The target is a LytR/AlgR-family response regulator transcription factor from Cytophagales, possibly a single domain of it; proteins of this family are bacterial regulators that bind DNA. Every structure and every binding effect described here was computed; none was measured at the bench.

Target sequence: MKVAIHPGTRNSYSEFQLQSVARHLNLPDIVLPFWGQRRKIPAYRITWLEGKGNYTVVHFSDGSEMIVSLTLKKLEGRLPSEIFVRPHKKSIINLLYLQEIRTGKSVSICLANGNEIEVSRRKTTQFMKLVVAFQQEFLPLTMPYAMA

The starting design is an antibody Fv, a heavy-chain and a light-chain variable domain. Residues are numbered sequentially along each chain, not by an antibody scheme.

Starting design: VH: EVQLVESGPALVKPTQTLTLTCSFSGFSLSTSDIIISWIRQPPGKALEWLALILFNPNSEYITYSSSLKTRLTISKDTSKSQVVLTMTNMDPVDTATYYCARIFLDPETVTIAFDLWGRGTLVTVSS VL: QPVLTQPPSASGTPGQRVTISCSGSSSFSRDSLMSWYQQVPGTAPKLLIYGNNQRASGVPDRFSGSKSATSASLAISGLQSEDEADYYCAAFYFGRGAQWVFGGGTKLTVL

Folding the sequences together gives this model.
Amino acid sequence: MKVAIHPGTRNSYSEFQLQSVARHLNLPDIVLPFWGQRRKIPAYRITWLEGKGNYTVVHFSDGSEMIVSLTLKKLEGRLPSEIFVRPHKKSIINLLYLQEIRTGKSVSICLANGNEIEVSRRKTTQFMKLVVAFQQEFLPLTMPYAMA
Amino acid sequence: EVQLVESGPALVKPTQTLTLTCSFSGFSLSTSDIIISWIRQPPGKALEWLALILFNPNSEYITYSSSLKTRLTISKDTSKSQVVLTMTNMDPVDTATYYCARIFLDPETVTIAFDLWGRGTLVTVSS
Amino acid sequence: QPVLTQPPSASGTPGQRVTISCSGSSSFSRDSLMSWYQQVPGTAPKLLIYGNNQRASGVPDRFSGSKSATSASLAISGLQSEDEADYYCAAFYFGRGAQWVFGGGTKLTVL
Repeated sequence: MKVAIHPGTRNSYSEFQLQSVARHLNLPDIVLPFWGQRRKIPAYRITWLEGKGNYTVVHFSDGSEMIVSLTLKKLEGRLPSEIFVRPHKKSIINLLYLQEIRTGKSVSICLANGNEIEVSRRKTTQFMKLVVAFQQEFLPLTMPYAMA
Repeated sequence: EVQLVESGPALVKPTQTLTLTCSFSGFSLSTSDIIISWIRQPPGKALEWLALILFNPNSEYITYSSSLKTRLTISKDTSKSQVVLTMTNMDPVDTATYYCARIFLDPETVTIAFDLWGRGTLVTVSS
Repeated sequence: QPVLTQPPSASGTPGQRVTISCSGSSSFSRDSLMSWYQQVPGTAPKLLIYGNNQRASGVPDRFSGSKSATSASLAISGLQSEDEADYYCAAFYFGRGAQWVFGGGTKLTVL
């Protein structure tokens, strides 16, 4: 069974919509120790984070990726909890890019970029609560632009 | 003491698959992640990066040169302390010295560099 | 495809100071930490400089690195005949697909 999160569209939010959400939620820029550089990144540009042992691959909305010398656990404490959730021990996702939830024998997530990410069984209930709360807070911020 | 050694065929025929092995030793200094890379250098030409593998007991991260990624596979064999590169469909333009190298990463300063290189192995692709 | 550009050659006489430049696109040059390698003909490359300006262990202090927003430089003061080699810059590039980029190399001749 599939549950779409962004009704009526499969497209990513526009830059203007993302900036409006960031302003409304007072989302910080994030400083991360990327390999070979240190950069300040708007939180809304990160789509998801992928654990690789002592390192994390950070995926961006433009399809690029960067590597940081931090575990997902350490990164979780640096990310705004309003939009970032950890559905699995090896993944943190940005709810702004959550496109679809699939249910069946297990629960999985489809992001706007097409990635499919597993939700651990023990985290399913809390994850769904966070999605509902996010939709209630976020949907009013984006509907006027989509309908206008 | 700490070293990397490349091994593989000195001569391959066009269209054959090249298999190179990087044997590493003396890495008992840390239980952290290992990052190994392959670089090649055609005779008289510049260094060209090919691939890297970051690995630990739980997972791995691999990235390839964008121009060659359809021809390259990098893998690890931790039981043998080896990293293996395969390159398909060899051509005379692939004649080069092939190096394996270790990547050092300082997580505090985020500096990154090839701090240890093997001696290289010359692979000639017959014309 | 990201590119790092170096002059193909450089020269100097013993005792002189020589610099070798390295640059890429503006964002690549601005954001990346540079490393430098020496390759004596017939041998493997050897790390000289990392993190723009940090000398590797055992590298003489007459080798130094620097970086501005637009380019990196390797400087060799007190030039010696044994410094005759090829010199490469390199940086890790974050774009579509993370990858290493080497410069084209600079052949240094000691006259």

In the model, both chains gather around the target's Trp35, an exposed aromatic residue in a loop. Heavy-chain Ile35, Leu54, Leu105 and Ile112 press against it, as do light-chain Phe92 and Phe94. Beside it, heavy-chain Val110 and light-chain Leu33 each pair backbone to backbone with the target's Gly36. Heavy-chain Tyr61 reaches Lys52, Val57 and Ile67 and hydrogen-bonds to Glu65, while the side chain of light-chain Arg96 hydrogen-bonds to the backbone of Asp62. This design is the first reference. Each trial changes the current reference, which is replaced only when a variant is predicted to do better.

## Trial 1: light-chain G95R

Gly95 sits in CDR-L3, where it only brushes the target's Ser64 and Glu65. The mutation puts a long, positively charged side chain where there was none. Predicted binding is weaker, and the starting design remains the reference. The model gives no reliable placement for the variant, so its new contacts cannot be read. Positive charge should suit Glu65, so the likelier problem is the size of arginine at a tight spot.

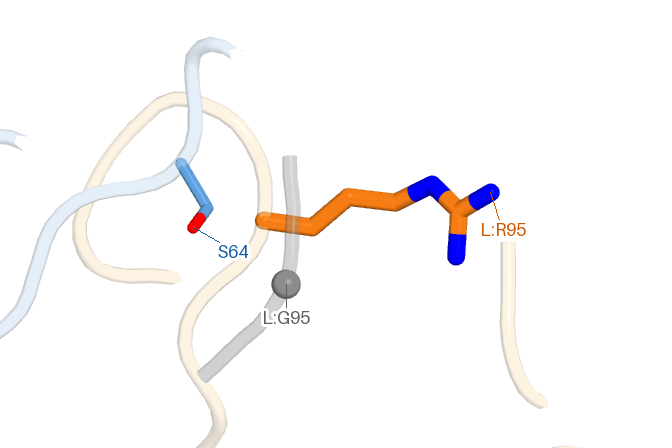
Close-up of light-chain G95R, with the old side chain in gray, the new one in orange and the target's Ser64 in blue. Throughout, dashed lines are the polar contacts of just the one model drawn; some don't hold up in repeat predictions, and the text doesn't count them.

## Trial 2: light-chain G97R

Two positions along the same loop, Gly97 has no lasting contact with the target. This mutation also swaps glycine for arginine. The variant is predicted to bind more tightly and becomes the reference. Arg97 makes light contact with the target's Glu65, and opposite charges probably favor the pairing. Elsewhere, light-chain Ser32 gains a hydrogen bond to Gln37, and light-chain Phe94 now packs against Phe34.

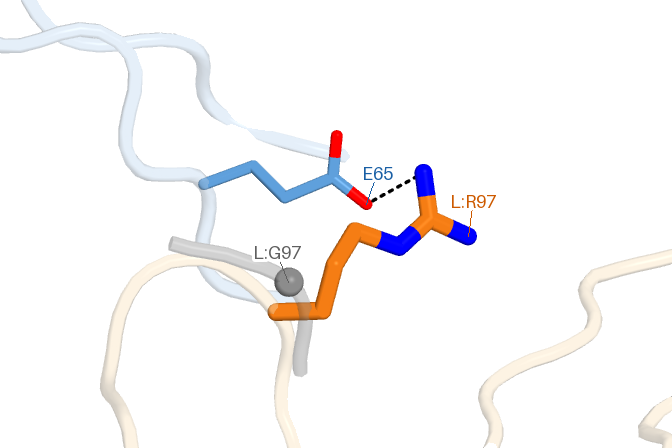
Close-up of light-chain G97R near the target's Glu65.

## Trial 3: heavy-chain L105W

Leu105, in CDR-H3, lies against the target's Trp35 and Tyr55. The mutation replaces a medium-sized greasy side chain with the largest aromatic one. The predicted effect is strongly negative, and the reference stays as it was. The variant has no dependable modelled pose, so no new contacts can be described. Tryptophan's extra bulk may be more than this spot can hold.

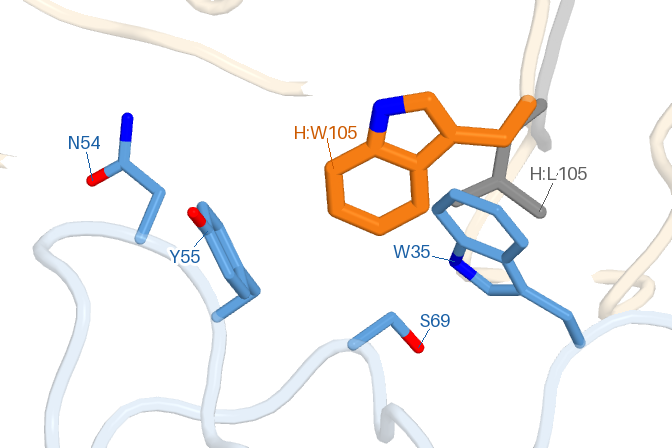
Close-up of heavy-chain L105W, with the target's Trp35, Asn54, Tyr55 and Ser69.

## Trial 4: light-chain D31L + F92V

Asp31, in CDR-L1, grazes the target's Gly36 and Gln37. Phe92, in CDR-L3, packs against Trp35. Together the mutations remove a negative charge and an aromatic ring. The pair is predicted to bind much more weakly and is set aside. Its pose is too uncertain to show what either new side chain does. A greasy leucine beside polar Gln37 and a smaller side chain against Trp35 could each contribute, but the trial cannot separate them.

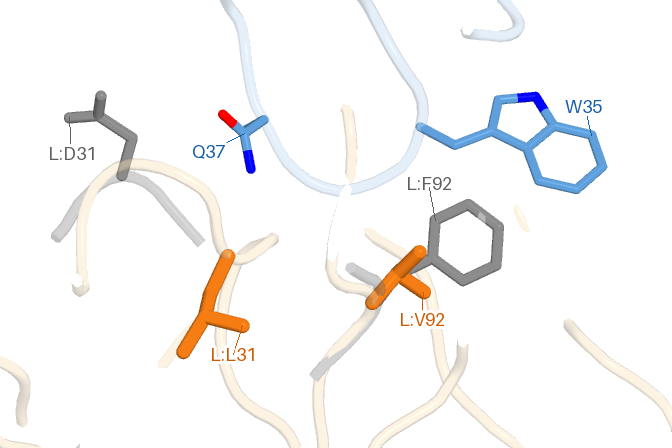
Light-chain D31L + F92V, laid onto the earlier design's pose, with the target's Trp35 and Gln37.

## Trial 5: heavy-chain I112L + light-chain S32G

Heavy-chain Ile112 packs against the target's Trp35, and light-chain Ser32 hydrogen-bonds to Gln37. The first mutation reshapes a greasy side chain without changing its size much; the second removes a side chain altogether. Predicted binding is far weaker, and the reference is unchanged. With no trustworthy pose, the contacts cannot be compared. Glycine has no hydroxyl to keep the bond to Gln37, which may be part of the loss, though the leucine could matter as well.

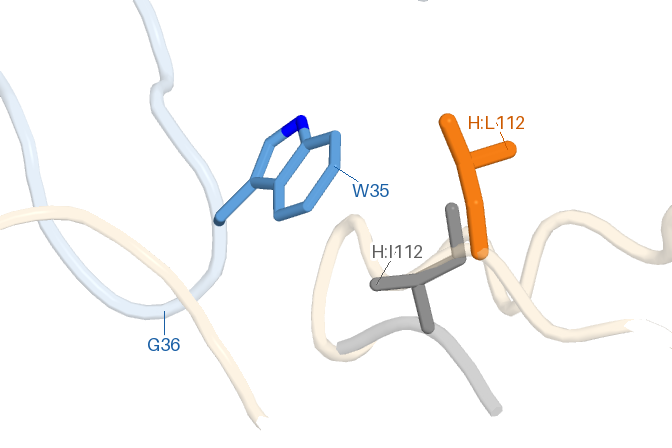
Close-up of heavy-chain I112L, from the variant that also carries light-chain S32G, with the target's Trp35 and Gly36.

## Trial 6: heavy-chain V110Y + light-chain L33S

Both positions flank the target's Gly36 and pair with its backbone. Heavy-chain Val110 also packs on Pro33, Gln37 and Arg38, while light-chain Leu33 covers Gly36 itself. One mutation brings in a bulky aromatic residue, the other a small polar one. This combination is expected to hurt binding badly, and it is not kept. The model does not place the variant convincingly. Too much bulk on one side and too little greasy surface on the other is a plausible reading, with the blame undivided.

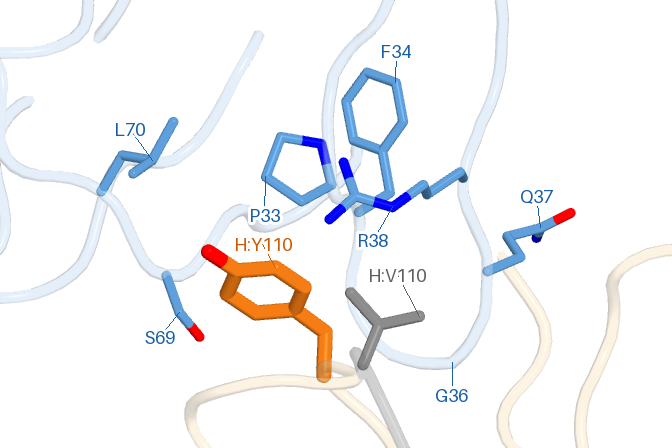
Close-up of heavy-chain V110Y, from the variant that also carries light-chain L33S, with the target's Pro33, Phe34, Gly36, Gln37, Arg38, Ser69 and Leu70.

## Trial 7: heavy-chain I35V + light-chain F92V

Heavy-chain Ile35, in CDR-H1, and light-chain Phe92 both pack against the target's Trp35. Each becomes valine, which is smaller than either. The predicted effect is negative and large, so the reference holds. Once more there is no reliable pose to inspect. Trimming two greasy side chains at once probably leaves Trp35 less well covered, but the trial does not show whether either change alone would do this.

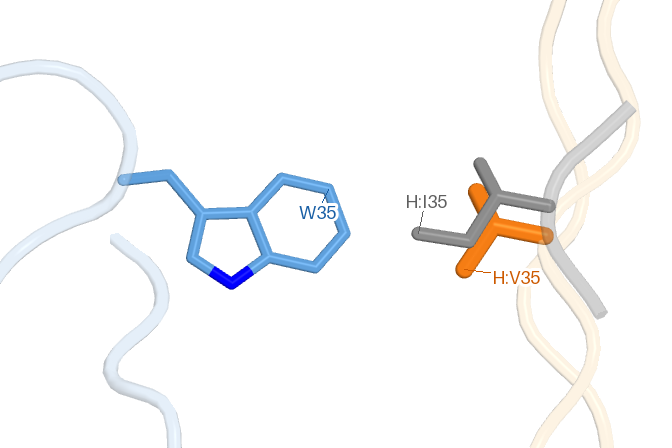
Close-up of heavy-chain I35V, from the variant that also carries light-chain F92V, with the target's Trp35.

## Trial 8: heavy-chain Y61S + light-chain F92Y

Heavy-chain Tyr61, in CDR-H2, packs on the target's Val57 and Ile67 and hydrogen-bonds to Glu65. Light-chain Phe92 rests on Trp35. The mutations shrink the first residue to serine and add a hydroxyl to the second. The variant is predicted to bind far more weakly, and the reference carries on. No new contacts can be assigned with confidence. Serine is too small to replace tyrosine's broad ring, a likely cost, though the change at 92 may add to it.

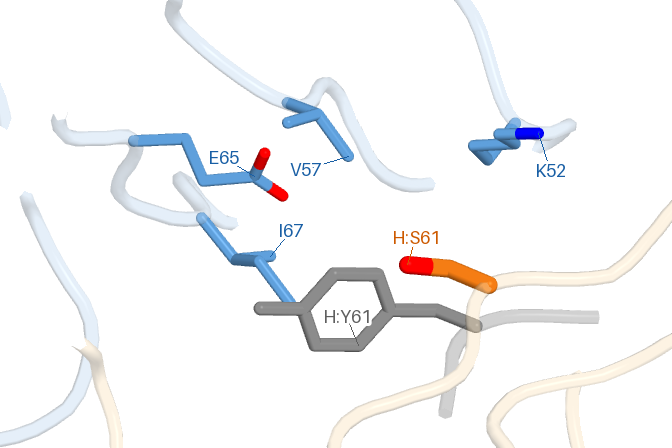
Close-up of heavy-chain Y61S, from the variant that also carries light-chain F92Y, with the target's Lys52, Val57, Glu65 and Ile67.

## Trial 9: light-chain G95S

This mutation returns to Gly95, still only grazing the target's Ser64 and Glu65, and gives it a small polar side chain. Predicted binding is much weaker, and the reference stays. The variant's placement is again unreliable, so the contacts offer no explanation. Serine is far smaller than the arginine tried here earlier, which hints that this position has little room for any side chain.

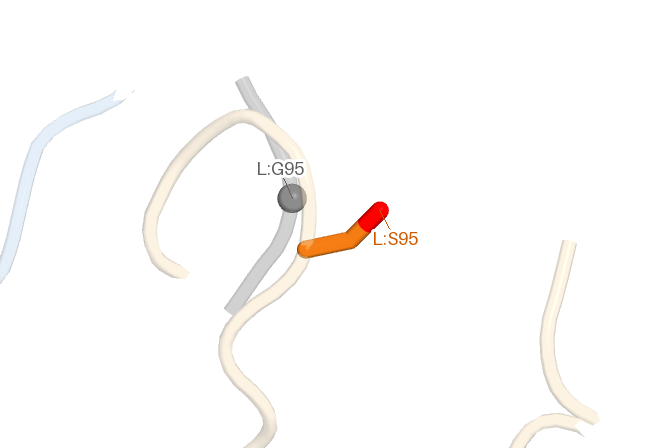
Close-up of light-chain G95S, where no target residue is close enough to be drawn.

## Trial 10: heavy-chain L105F + light-chain F92W

Heavy-chain Leu105 packs on the target's Trp35 and Tyr55, and light-chain Phe92 on Trp35. Both mutations enlarge the aromatic surface facing the target. Predicted binding is essentially level with the reference, which is therefore kept. Phe105 packs on Phe34, Trp35 and Ser69, and Trp92 stays on Trp35. The backbone of heavy-chain Pro107 gains a hydrogen bond to Arg38, while light-chain Ser32 loses its bond to Gln37. These gains and losses may roughly cancel.

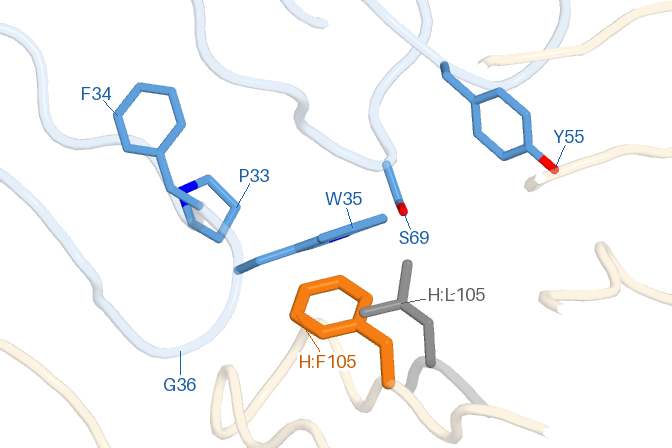
Close-up of heavy-chain L105F, from the variant that also carries light-chain F92W, with the target's Pro33, Phe34, Trp35, Gly36, Tyr55 and Ser69.

## Trial 11: light-chain F94N + W100F

Phe94, in CDR-L3, packs on the target's Phe34, Trp35, Gln37 and Met66. Trp100, farther along the loop, has no steady contact. The mutations exchange a greasy ring for a small polar side chain and a large ring for a smaller one. The pair is predicted to bind more tightly and becomes the new reference. Asn94 keeps only the packing on Met66, and Phe100 still does not touch the target steadily. Heavy-chain Asp33 gains a hydrogen bond to Tyr55, while heavy-chain Ser59 no longer packs on Lys52. These contacts do not account for the improvement, and neither mutation can claim it alone.

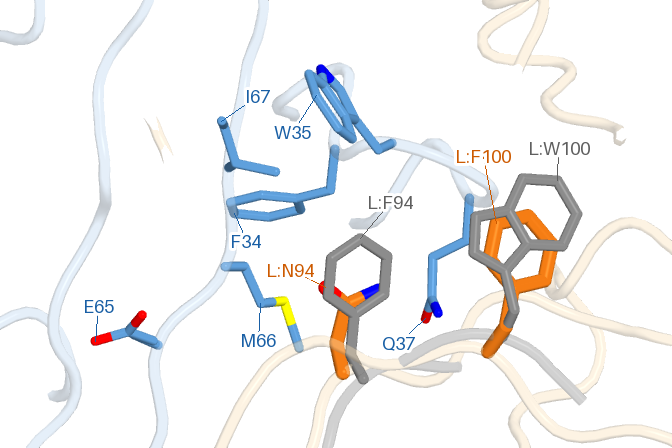
Close-up of light-chain F94N + W100F, with the target's Phe34, Trp35, Gln37, Glu65, Met66 and Ile67.

## Trial 12: heavy-chain P107L

Pro107, in CDR-H3, lightly touches the target's Pro33 and Ser69. Leucine is a more flexible greasy residue. The variant is predicted to bind more weakly, and the reference stands. Leu107 does pack on Tyr55, so the loss is not explained by missing contact at this position. One added greasy contact evidently does not ensure a better prediction.

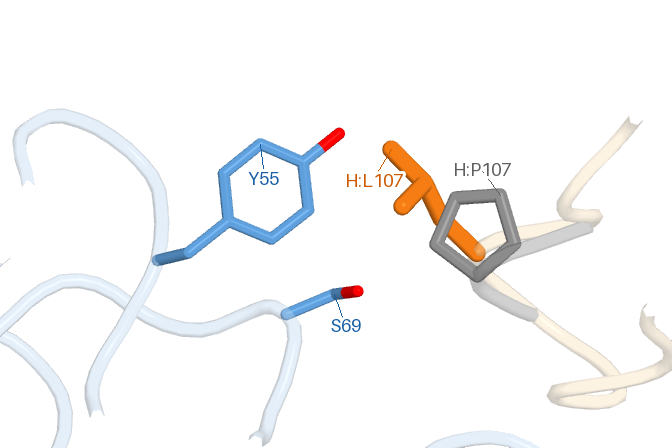
Close-up of heavy-chain P107L, with the target's Tyr55 and Ser69.

## Trial 13: light-chain G95S

The mutation tried earlier at Gly95 is now made beside Asn94 and Phe100. Gly95 still just skims the target's Ser64 and Glu65. The predicted effect is negative, though less severe than before, and the reference remains. This time the pose is readable: Ser95 pairs backbone to backbone with Glu65, and the side chain of Asn94 hydrogen-bonds to the backbone of Ile67. The contacts therefore look richer and do not explain the loss, but crowding by the added side chain remains possible.

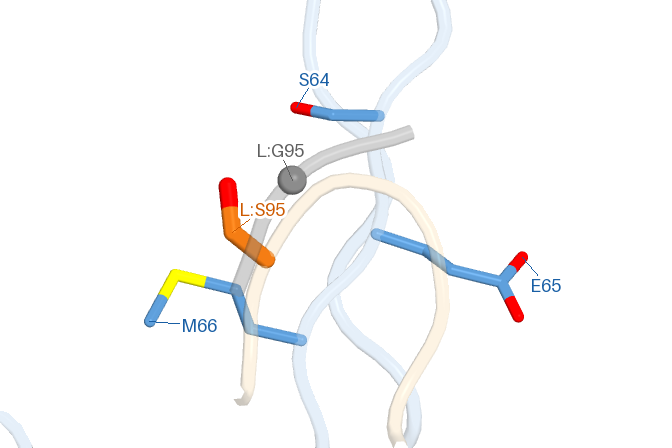
Close-up of light-chain G95S, with the target's Ser64, Glu65 and Met66.

## Trial 14: light-chain S32G + F92Y

Ser32 now merely grazes the target's Gly36 and Gln37, and Phe92 packs on Trp35. The mutations remove one hydroxyl and introduce another. The variant is expected to bind far more weakly, so it is not carried forward. Yet Gly32 grazes the same two residues, and Tyr92 still packs on Trp35. Nothing in these contacts explains so large a drop, and its source within the pair stays open.

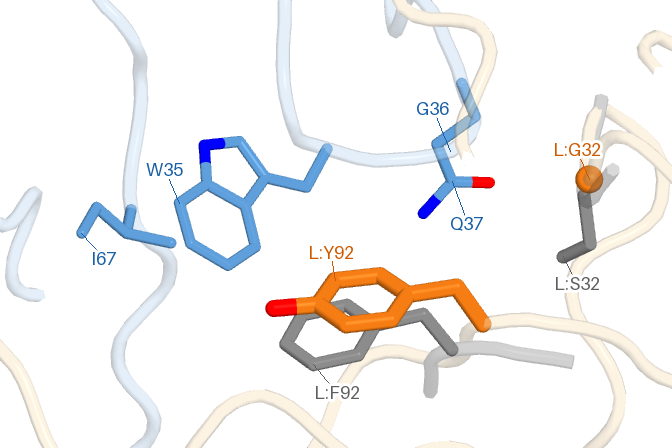
Close-up of light-chain S32G + F92Y, with the target's Trp35, Gly36, Gln37 and Ile67.

## Trial 15: light-chain L33Y

Leu33 packs on the target's Gly36 and pairs with its backbone. Tyrosine is larger, aromatic and partly polar. Predicted binding is weaker, and the reference is retained. Tyr33 keeps both the packing and the backbone pairing, so the listed contacts do not reveal the cause. Accommodating the larger side chain may carry a cost.

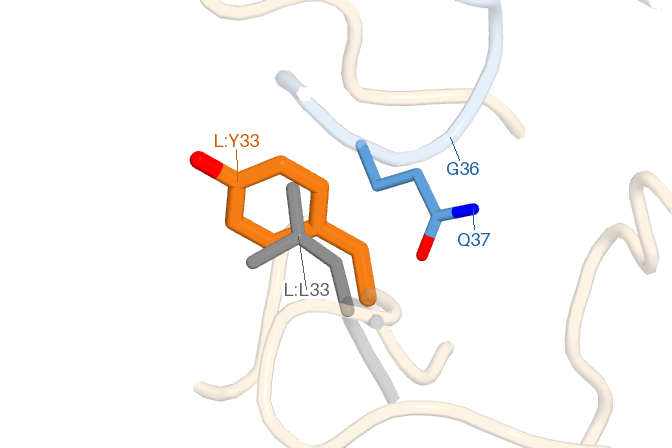
Close-up of light-chain L33Y, with the target's Gly36 and Gln37.

## Trial 16: light-chain F92V + A98T

Phe92 packs on the target's Trp35, while Ala98, also in CDR-L3, barely meets Glu65. The mutations make the first side chain smaller and the second larger and more polar. The pair is predicted to bind more tightly and becomes the reference. Val92 still packs on Trp35. Thr98 packs on Trp35 and Ile67, and its side chain hydrogen-bonds to the backbone of Ile67. On the heavy chain, Asp33 trades its hydrogen bond to Tyr55 for one to Asn54, Leu52 reaches Trp35, Ser59 regains Lys52, and Val110 leaves Phe34. Threonine's mix of greasy and polar surface probably helps, though the trial does not isolate it.

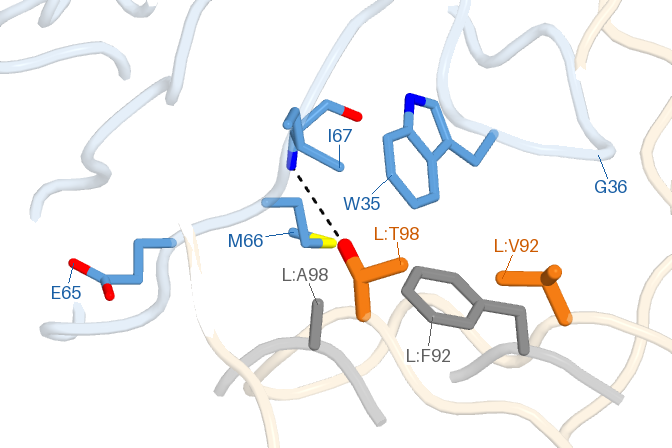
Close-up of light-chain F92V + A98T, with the target's Trp35, Gly36, Glu65, Met66 and Ile67.

## The final design

The last reference is the best design overall. It carries light-chain F92V, F94N, G97R, A98T and W100F, and it is predicted to bind far more tightly than the starting design. Its modelled interface deserves moderate confidence.

Final design: VH: EVQLVESGPALVKPTQTLTLTCSFSGFSLSTSDIIISWIRQPPGKALEWLALILFNPNSEYITYSSSLKTRLTISKDTSKSQVVLTMTNMDPVDTATYYCARIFLDPETVTIAFDLWGRGTLVTVSS VL: QPVLTQPPSASGTPGQRVTISCSGSSSFSRDSLMSWYQQVPGTAPKLLIYGNNQRASGVPDRFSGSKSATSASLAISGLQSEDEADYYCAAVYNGRRTQFVFGGGTKLTVL

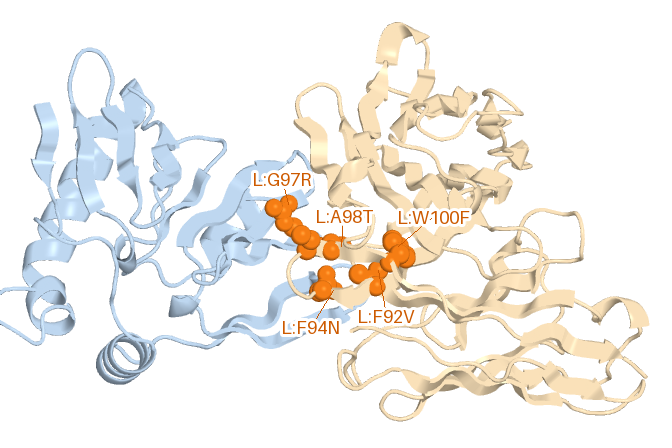
The whole final complex, with the target in pale blue, the binder in pale orange and the side chains that differ from the start as orange spheres.

## What this target wants from a binder

The predictions favor a greasy enclosure around the target's Trp35. Heavy-chain positions 35, 54, 105 and 112 supply it with isoleucine or leucine. At 105, tryptophan is predicted to hurt, while phenylalanine is tolerated when paired with F92W. Light-chain 92 depends on its partners: valine appears in two poor pairs but also in the best design, beside Thr98.

Next to Trp35, Gly36 favors backbone pairing from heavy-chain Val110 and light-chain Leu33. Tyrosine at light-chain 33 is predicted to weaken binding even with that pairing intact. Heavy-chain Tyr61 offers a broad ring to Val57 and Ile67; its one replacement, serine, did badly, but only alongside a second mutation.

Around Glu65, the predictions favor positive charge at light-chain 97, where arginine helped on its own and forms a salt bridge in the final model. Position matters as much as charge, because arginine at 95 was predicted to hurt. Light-chain 95 is best left as glycine, since every replacement tried there lowered predicted binding. Small polar side chains look promising at light-chain 94 and 98, where asparagine and threonine hydrogen-bond to the target's backbone in the final model, although each arrived with a partner.

The patterns to avoid are added bulk at tight positions, replacement of heavy-chain Pro107 by leucine, and the assumption that more contacts mean stronger predicted binding.